The target is a ParE-like toxin of a type II ParDE toxin-antitoxin system from Actinomycetes.

Target sequence: MTEWTWEYVPDAEQVVGNMAPEIKHDVERLAQGLADAAAVRHLGDAPVAESGVSRLFNHAEGRLILWYMEHRHLRLVFVVRVQYWPVTDEW

Starting nanobody, numbered sequentially along the chain: QVQLQESGGGLVQAGGSLRLSCAASGNISNLFEMGWYRQAPGKEREFVAGIVGKYRYYADSVKGRFTISRDNAKNTVYLQMNSLKPEDTAVYYCAAYDFVEPGTYWGQGTQVTVSS

Computed backbone of the complex, before any changes:
């Protein structure tokens, strides 16, 4: 089985370093989900002779938006930006 | 606006080595990937090597002979080309991918000629 994983780009400190540990955990869970989905989506694809980098995608869930790219040659999801904001319910 | 300037091309005998450089300048903070492509006469441009963060990857035809590297302080990417073959003769282009304004920036190219 061809397995996909994920990484922060350029690194975790720059992408989520300012976030609380529970938020980082949520990002990690979502990022792995994106990698698992990419593995299914690209199952059986021929080897890539070129870069294989995707356009920029986003995934919004709860108070998080993950901005990511898929790299088919490396079989990696690269999380390049994370947005998190508090929800203001009643004003 | 990103500008890419290649250098280091030239004429070399088969079995020889060359090192290409690609200096990136301008609005470079959003660059995701940098790499090298090449185009031989009468052929389509083909991927050679790429670098994303700590990851480096290569076309099968150059794996084991070429090494891509980056000097972040200089915003420069290098391609060390060893054990060159006549088939490696091409114009080599530096490429950079921007994730904010999706698209590829290209340099003007540097000629590599490998003589037998």
């Amino acid at each position: 089985m061809t397995e996909w994983t994920w990484e922060y780009v350029p690194d975790a400190e720059q992408v989520v370093g300012n976030m609380a540990p529970e938020i980082k955990h949520d990002v990690e869970r979502l990022a792995q989900g994106l990698a698992d989905a990419a593995a299914v989506r690209h199952l059986g694809d021929a080897p890539v002779a070129e870069s294989g980098v995707s356009r920029l995608f986003n995934h919004a869930e709860g108070r998080l938006i993950l901005w990511y790219m898929e790299h088919r040659h490396l079989r990696l999801v690269f999380v390049v930006r994370v947005q998190y904001w508090p929800v203001t319910d009643e004003w | 606006q990103v500008q890419l300037q290649e250098s280091g091309g030239g004429l070399v005998q088969a079995g020889g080595s060359l090192r290409l450089s690609c200096a990136a300048s301008g609005n470079i903070s959003n660059l995701f990937e940098m790499g090298w492509y090449r185009q031989a006469p009468g052929k389509e441009r083909e991927f050679v090597a790429g670098i994303v963060g700590k990851y480096r990857y290569y076309a099968d035809s150059v794996k084991g002979r070429f090494t891509i590297s980056r000097d972040n302080a200089k915003n420069t990417v290098y391609l060390q080309m060893n054990s060159l073959k006549p088939e490696d003769t091409a114009v080599y282009y530096c490429a950079a991918y921007d994730f904010v304004e999706p698209g590829t920036y290209w340099g003007q190219g540097t000629q590599v000629t490998v003589s037998s």

Nothing here comes from an experiment: the structures and the effects on binding are all computed predictions.

Is the Y55L variant predicted to bind more strongly or more weakly than the starting design? More weakly. The binder's Tyr55, in CDR2, hydrogen-bonds to the target's Glu7 and lies against its Leu74, Leu76 and Phe78. With leucine, no reliable bound structure emerges. Leucine is hydrophobic too, but lacks the reach and the hydroxyl, which this partly polar site probably needs. The starting design remains the incumbent, the best so far and the base for each new variant.

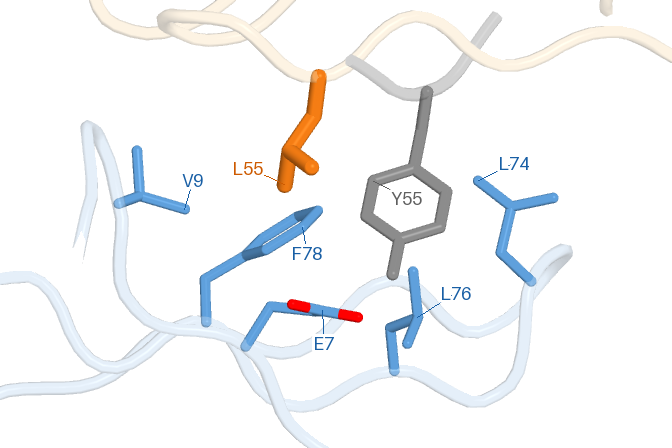
Y55L near the target's Glu7, Leu74, Leu76 and Phe78, with the old side chain in gray, the new one in orange and target residues in blue. Throughout, dashed lines are the polar contacts of just the one model drawn; the text goes by what most predictions agree on, which may be fewer bonds.

Does E33R give the target a stronger predicted partner? No, a weaker one. The binder's Glu33, in CDR1, hydrogen-bonds to Ser51 in a target loop, whereas the arginine variant has no dependable placement. A longer side chain of opposite charge is likely a poor substitute for that hydrogen-bond acceptor.

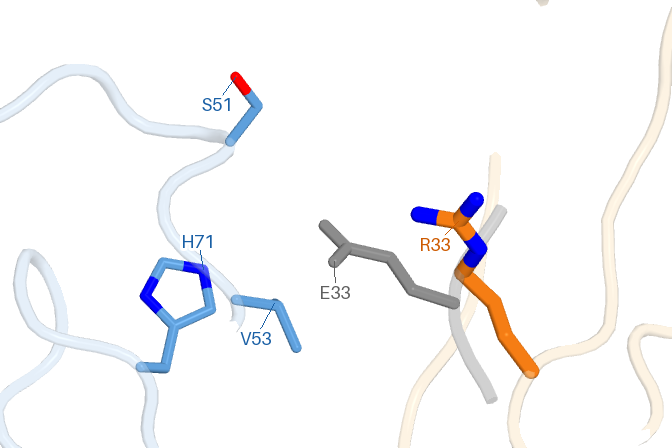
E33R beside the target's Ser51, Val53 and His71.

How does P102Q compare with the incumbent in predicted affinity? It comes out ahead. In the binder's CDR3, Pro102 makes no lasting contact, but glutamine's amide reaches the backbone of the target's Leu56 and forms a hydrogen bond. The binder's Glu33 also gains one to the target's His71, while framework residue Phe47 leaves the target's Ser51. The added polar contacts plausibly explain the gain, and Gln102 is carried forward.

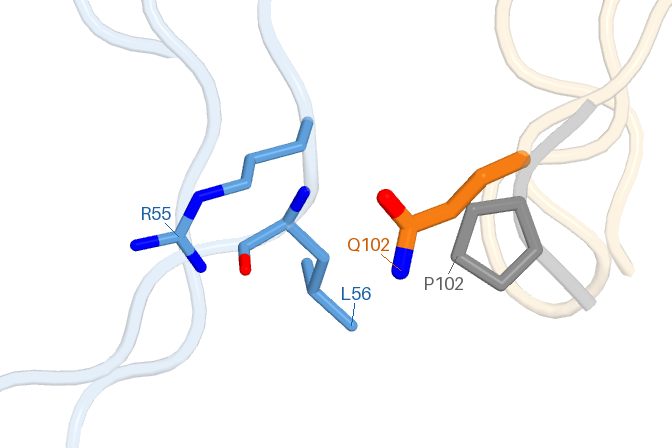
P102Q with the target's Arg55 and Leu56.

How does K54S+Y58F rate as a change to predicted binding? Very harmful, most likely. In CDR2, the binder's Lys54 only grazes the target's Glu7, and its Tyr58 only grazes the target's His73. The variant yields no trustworthy complex. Losing a positive charge near Glu7 could matter, but such faint contacts hardly explain so large a drop.

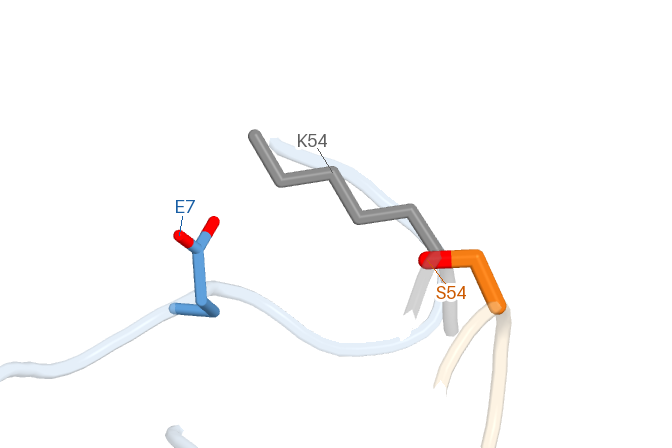
K54S next to the target's Glu7.

Does F32W+Y57W reduce the predicted affinity? Yes, it does. The binder's Phe32, in CDR1, sits on a hydrophobic patch formed by the target's Val9, Val53, Met69, Phe78 and Val80. Tryptophan keeps only Val9 and adds Pro10. In CDR2, Trp57 still rests on the target's His71, His73 and Leu74, but loses tyrosine's hydrogen bond to His71 and its contact with Ser51. The binder's Asn30 and Glu33 also lose hydrogen bonds. Either larger ring may be a poor fit.

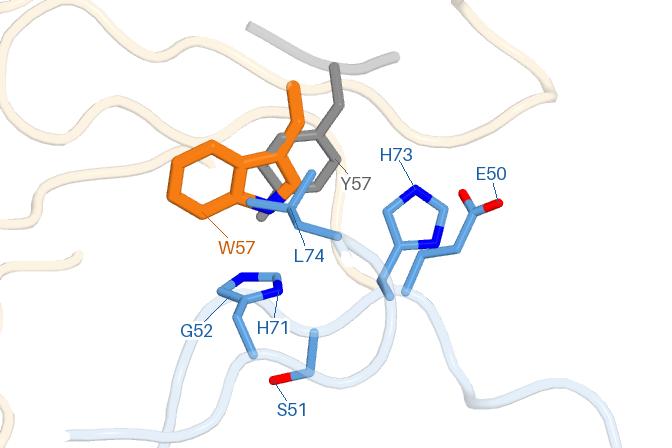
Y57W among the target's Ser51, His71, His73 and Leu74.

Does F32L+E33R+Y55W improve predicted binding? No, it declines sharply. The changes shrink the binder's Phe32 on the hydrophobic patch, reverse the charge of Glu33, which bonds to the target's Ser51 and His71, and enlarge Tyr55 beside the target's Glu7. No credible complex results. E33R was unfavorable alone, so it is a likely contributor, though the other two cannot be cleared.

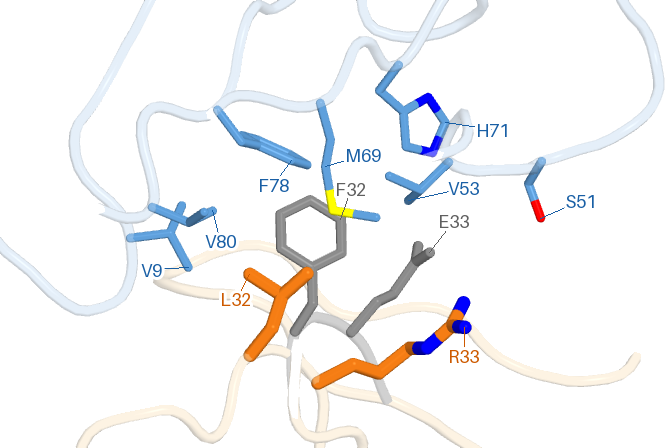
F32L and E33R with the target's Val9, Ser51, Val53, Met69, His71 and Phe78.

Stronger or weaker: which describes the predicted binding of G53R+K54R+R56T? Stronger. The binder's Gly53 has no steady contact, but Arg53 forms a salt bridge with the target's Glu7, hydrogen-bonds to the backbone of its Tyr8 and Pro10, and lies against its Val9 and Phe78. The binder's Arg54 turns lysine's glancing contact with Glu7 into another salt bridge, while binder position 56 stays clear of the target.

Arginine's guanidinium group can donate several hydrogen bonds at once, which seems to suit an acidic side chain next to accessible backbone. A few contacts go, including the one between the binder's Phe32 and the target's Val80. The changes share the credit, and all three are kept.

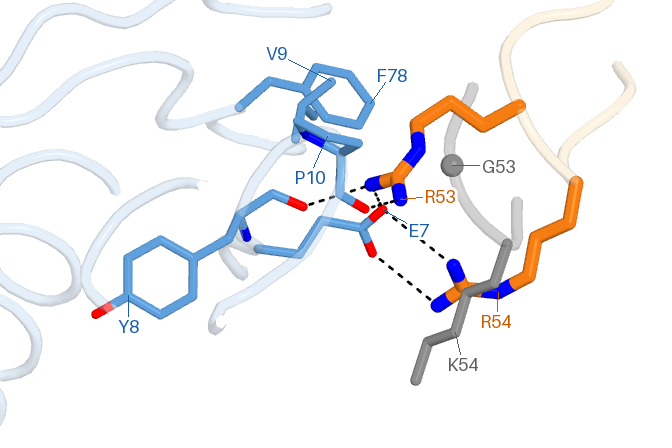
G53R and K54R along the target's Glu7, Tyr8, Val9 and Pro10.

Does F99L+G103I make the nanobody a stronger predicted partner? Yes, it does. In the binder's CDR3, Leu99 rests on the target's Met69 just as phenylalanine did, and position 103 has no steady contact before or after. The binder's Glu33 trades its bond to the target's Ser51 for contact with Gly52, and Gln102 loses its backbone hydrogen bond. The contacts offer no clear reason for the gain. This variant becomes the incumbent.

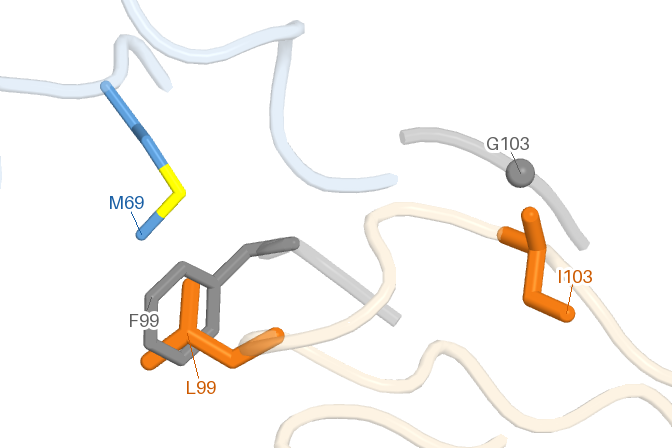
F99L and G103I with the target's Met69.

How does the predicted affinity of E101L compare with the incumbent's? It is a close match. Neither glutamate nor leucine at this CDR3 position holds on to the target, which probably explains why removing the charge matters so little. The binder's Tyr57 gains a hydrogen bond to the backbone of the target's Gly52, without evident benefit. Glu101 stays.

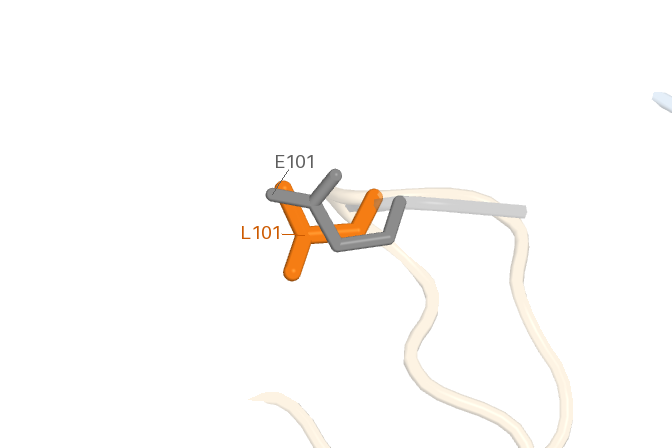
E101L, with no target residue close enough to be drawn.

How should we rate R53K+T56F+Y57K for predicted binding? Strongly harmful, in all likelihood. The binder's Arg53 ties together the target's Glu7 and the nearby backbone, Thr56 just brushes the target's Leu74, and Tyr57 bonds to its His71 while covering His73 and Leu74. The variant cannot be placed with confidence. Lysine keeps the charge at 53 but has less hydrogen-bonding capacity, and at 57 it offers no ring. Either loss could be responsible, as could the added bulk at 56.

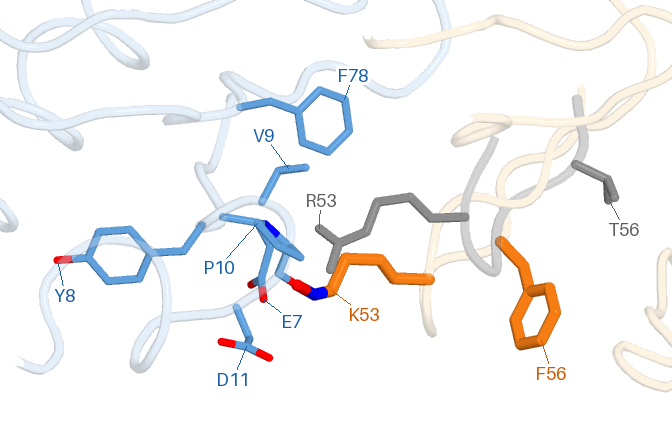
R53K and T56F near the target's Glu7, Tyr8, Val9 and Pro10.

Does F32Y+R54Y lower the predicted affinity? Yes, by a lot. The binder's Phe32 covers the target's Val9, Val53, Met69 and Phe78, and its Arg54 pairs with the target's Glu7. With tyrosine at both positions, no convincing complex forms. Pushing a hydroxyl into a greasy patch and removing a salt bridge are both plausible costs.

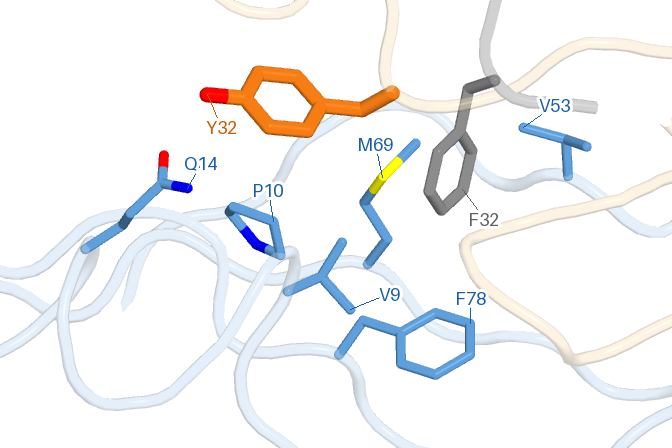
F32Y among the target's Val9, Val53, Met69 and Phe78.

Is binding predicted to improve with F32W+Y55G? No, it falls steeply. Tryptophan enlarges the binder's ring on the hydrophobic patch, while glycine removes the whole side chain through which Tyr55 meets the target's Glu7, Leu74 and Leu76. No reliable binding arrangement is found. Both positions have figured in earlier losses, so both changes may contribute.

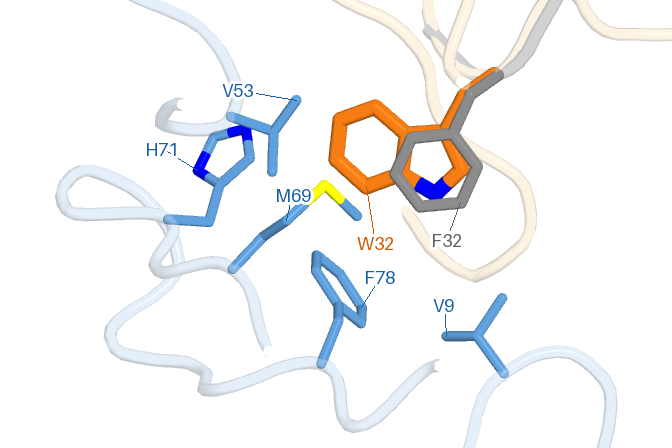
F32W, with the variant laid onto the earlier design's pose, near the target's Val9, Val53, Met69 and Phe78.

Is Y55M+Q102S expected to bind more strongly or more weakly? Far more weakly. The binder's Met55 touches the target's Leu74, Leu76 and Phe78, but loses tyrosine's hold on Glu7, and the neighboring Arg54 loses its salt bridge there too. The short Ser102 no longer reaches the target's Leu56. Together with Y55L, this suggests that hydrophobic contact alone is not enough at binder position 55, although the serine may share the blame.

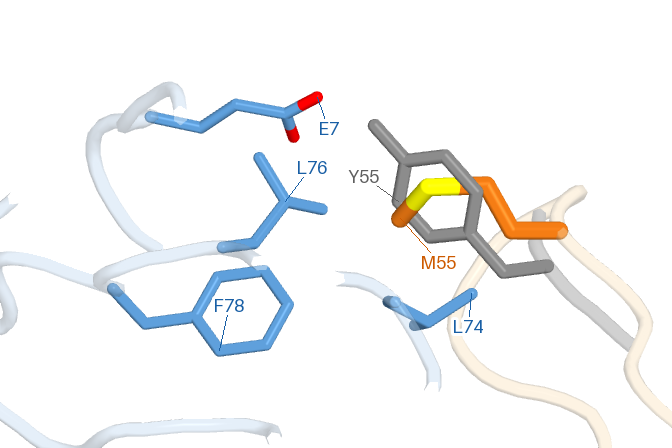
Y55M with the target's Glu7, Leu74, Leu76 and Phe78.

Does F32L+Y97F+I103G give the target a stronger predicted partner? No, an equivalent one. Of the four target residues under the binder's Phe32, leucine keeps only Val53. In CDR3, Phe97 retains tyrosine's contact with that valine and adds the target's Met69, while position 103 still touches nothing steadily. The binder's Val52 and Arg53 pick up the target's Phe78, so other residues may be covering what leucine leaves bare. None of these changes is kept.

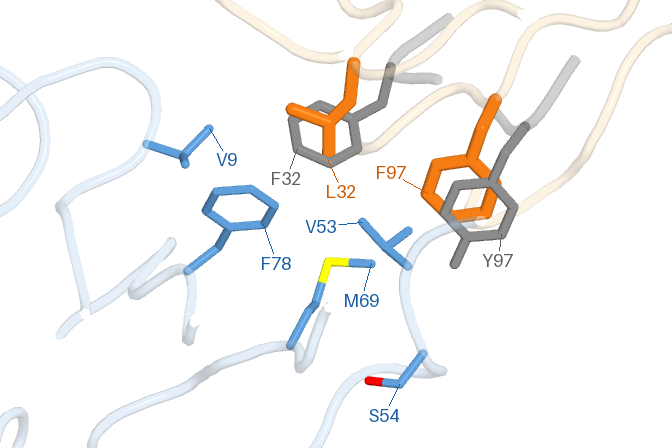
F32L and Y97F with the target's Val9, Val53, Met69 and Phe78.

Where does M34T+Y97F stand against the incumbent in predicted affinity? It outperforms it. The binder's Phe97 again touches the target's Met69 as well as Val53, and the binder's Gln102 regains its hydrogen bond to the backbone of the target's Leu56. A ring without a hydroxyl may settle more easily on this nonpolar surface. CDR1 position 34 has no steady contact as methionine or threonine, though an indirect effect is possible. Both changes are carried forward.

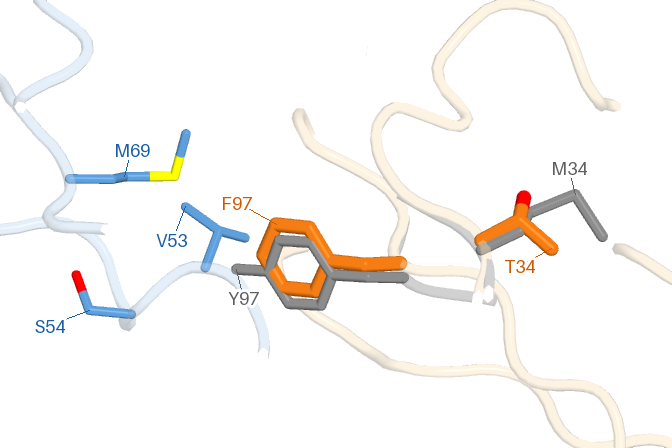
Y97F and M34T with the target's Val53, Ser54 and Met69.

How does L31I+L99A rate for predicted binding? Neutral, most likely. The binder's CDR1 position 31 stays off the target either way. Ala99 only skims the target's Met69, where leucine sat firmly, and the binder's Phe97 also leaves it. Meanwhile the binder's Arg53 gains the target's Phe78, and Gln102 gains the target's Arg55. A large side chain at 99 appears dispensable, but the incumbent stands.

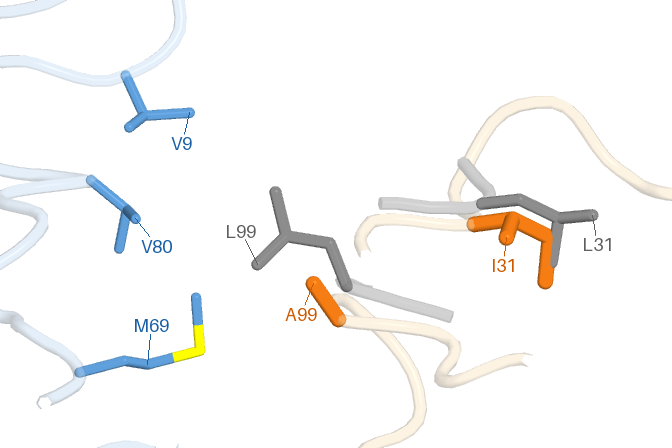
L99A and L31I near the target's Val9, Met69 and Val80.

Does Y58A reduce the predicted affinity? No, it leaves it about as is. The binder's Tyr58 has only a marginal contact with the target's His73, and alanine has none. The ring seems to contribute little, which hints that K54S drove the earlier K54S+Y58F loss, although that was in a different background. Tyr58 stays.

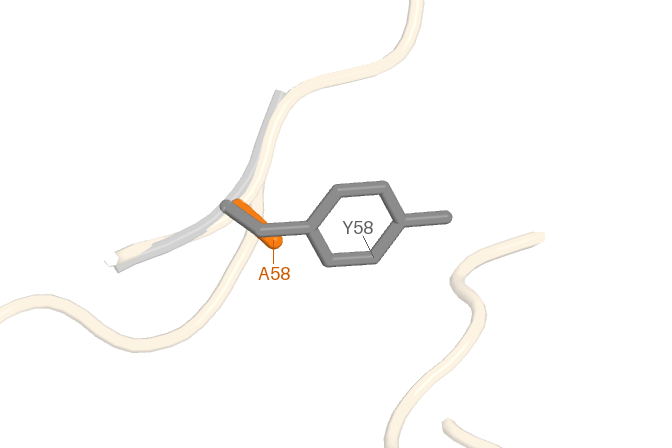
Y58A, with no target residue near enough to be shown.

Does the Q102W variant have better predicted binding than the incumbent? No, much worse. The binder's Trp102 lies against the target's Arg55, Leu56 and Met69, but gives up glutamine's backbone hydrogen bond, and the binder's Phe97 loses Met69. An earlier variant improved despite losing that bond, so the bulky ring may also be disturbing how CDR3 sits. Touching more of the target is no guarantee of a better design.

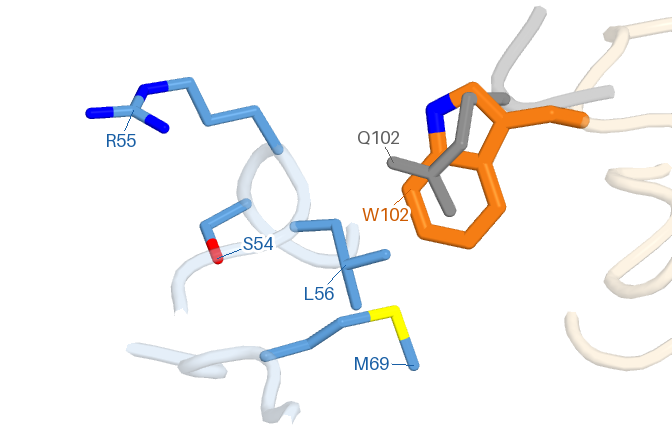
Q102W beside the target's Ser54, Arg55, Leu56 and Met69.

Is F97H predicted to bind more strongly or more weakly? Neither; it is about equal. The binder's His97 keeps the contact with the target's Val53 and loses the one with Met69. A smaller, more polar ring seems tolerable here, so the Met69 contact alone probably does not account for the M34T+Y97F gain. Phe97 is retained.

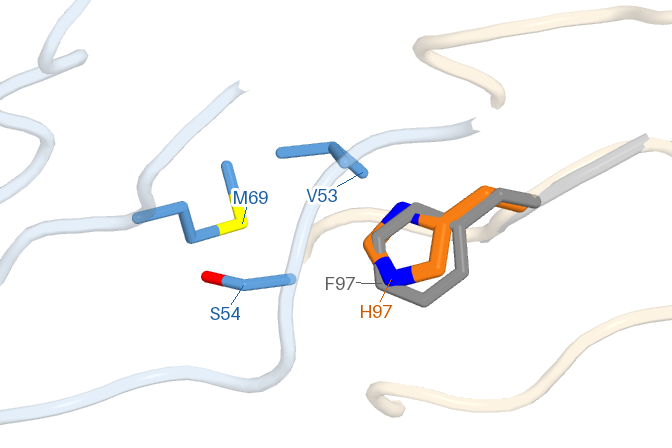
F97H with the target's Val53, Ser54 and Met69.

The best design overall carries M34T+G53R+K54R+R56T+Y97F+F99L+P102Q+G103I. It is predicted to bind far better than the starting nanobody, and its interface is modelled with confidence.

Final sequence: QVQLQESGGGLVQAGGSLRLSCAASGNISNLFETGWYRQAPGKEREFVAGIVRRYTYYADSVKGRFTISRDNAKNTVYLQMNSLKPEDTAVYYCAAFDLVEQITYWGQGTQVTVSS

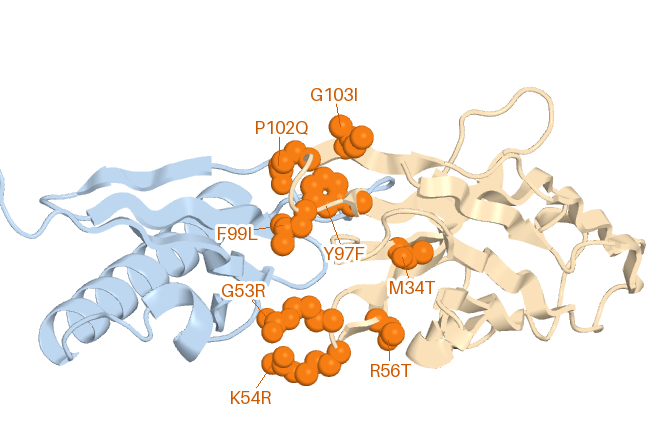
The whole final complex, with the target in pale blue, the binder in pale orange and the side chains that differ from the start as orange spheres.

The predictions favor a binder that surrounds the target's Glu7 from CDR2. Arginines at binder positions 53 and 54 form salt bridges with it, and Arg53 also bonds to the backbone of the target's Tyr8 and Pro10. The binder's Tyr55 adds a hydroxyl for Glu7 and a ring for the target's Leu74 and Leu76, and every variant that replaces it fares worse. The target's His71 is served by hydrogen bonds from the binder's Glu33 and Tyr57.

On the hydrophobic patch of the target's Val9, Val53, Met69 and Phe78, the predictions favor phenylalanine at binder position 32, supported by Phe97 and Leu99, both of which tolerate smaller replacements. At binder position 102 they favor glutamine, which can reach the backbone of the target's Leu56. Binder positions 31, 58 and 101 look permissive.

The changes to avoid are arginine at binder position 33, leucine at 55 and tryptophan at 102. Tryptophan or tyrosine at 32, and losing the positive charge at 54, also look unfavorable, though these appear only alongside other changes.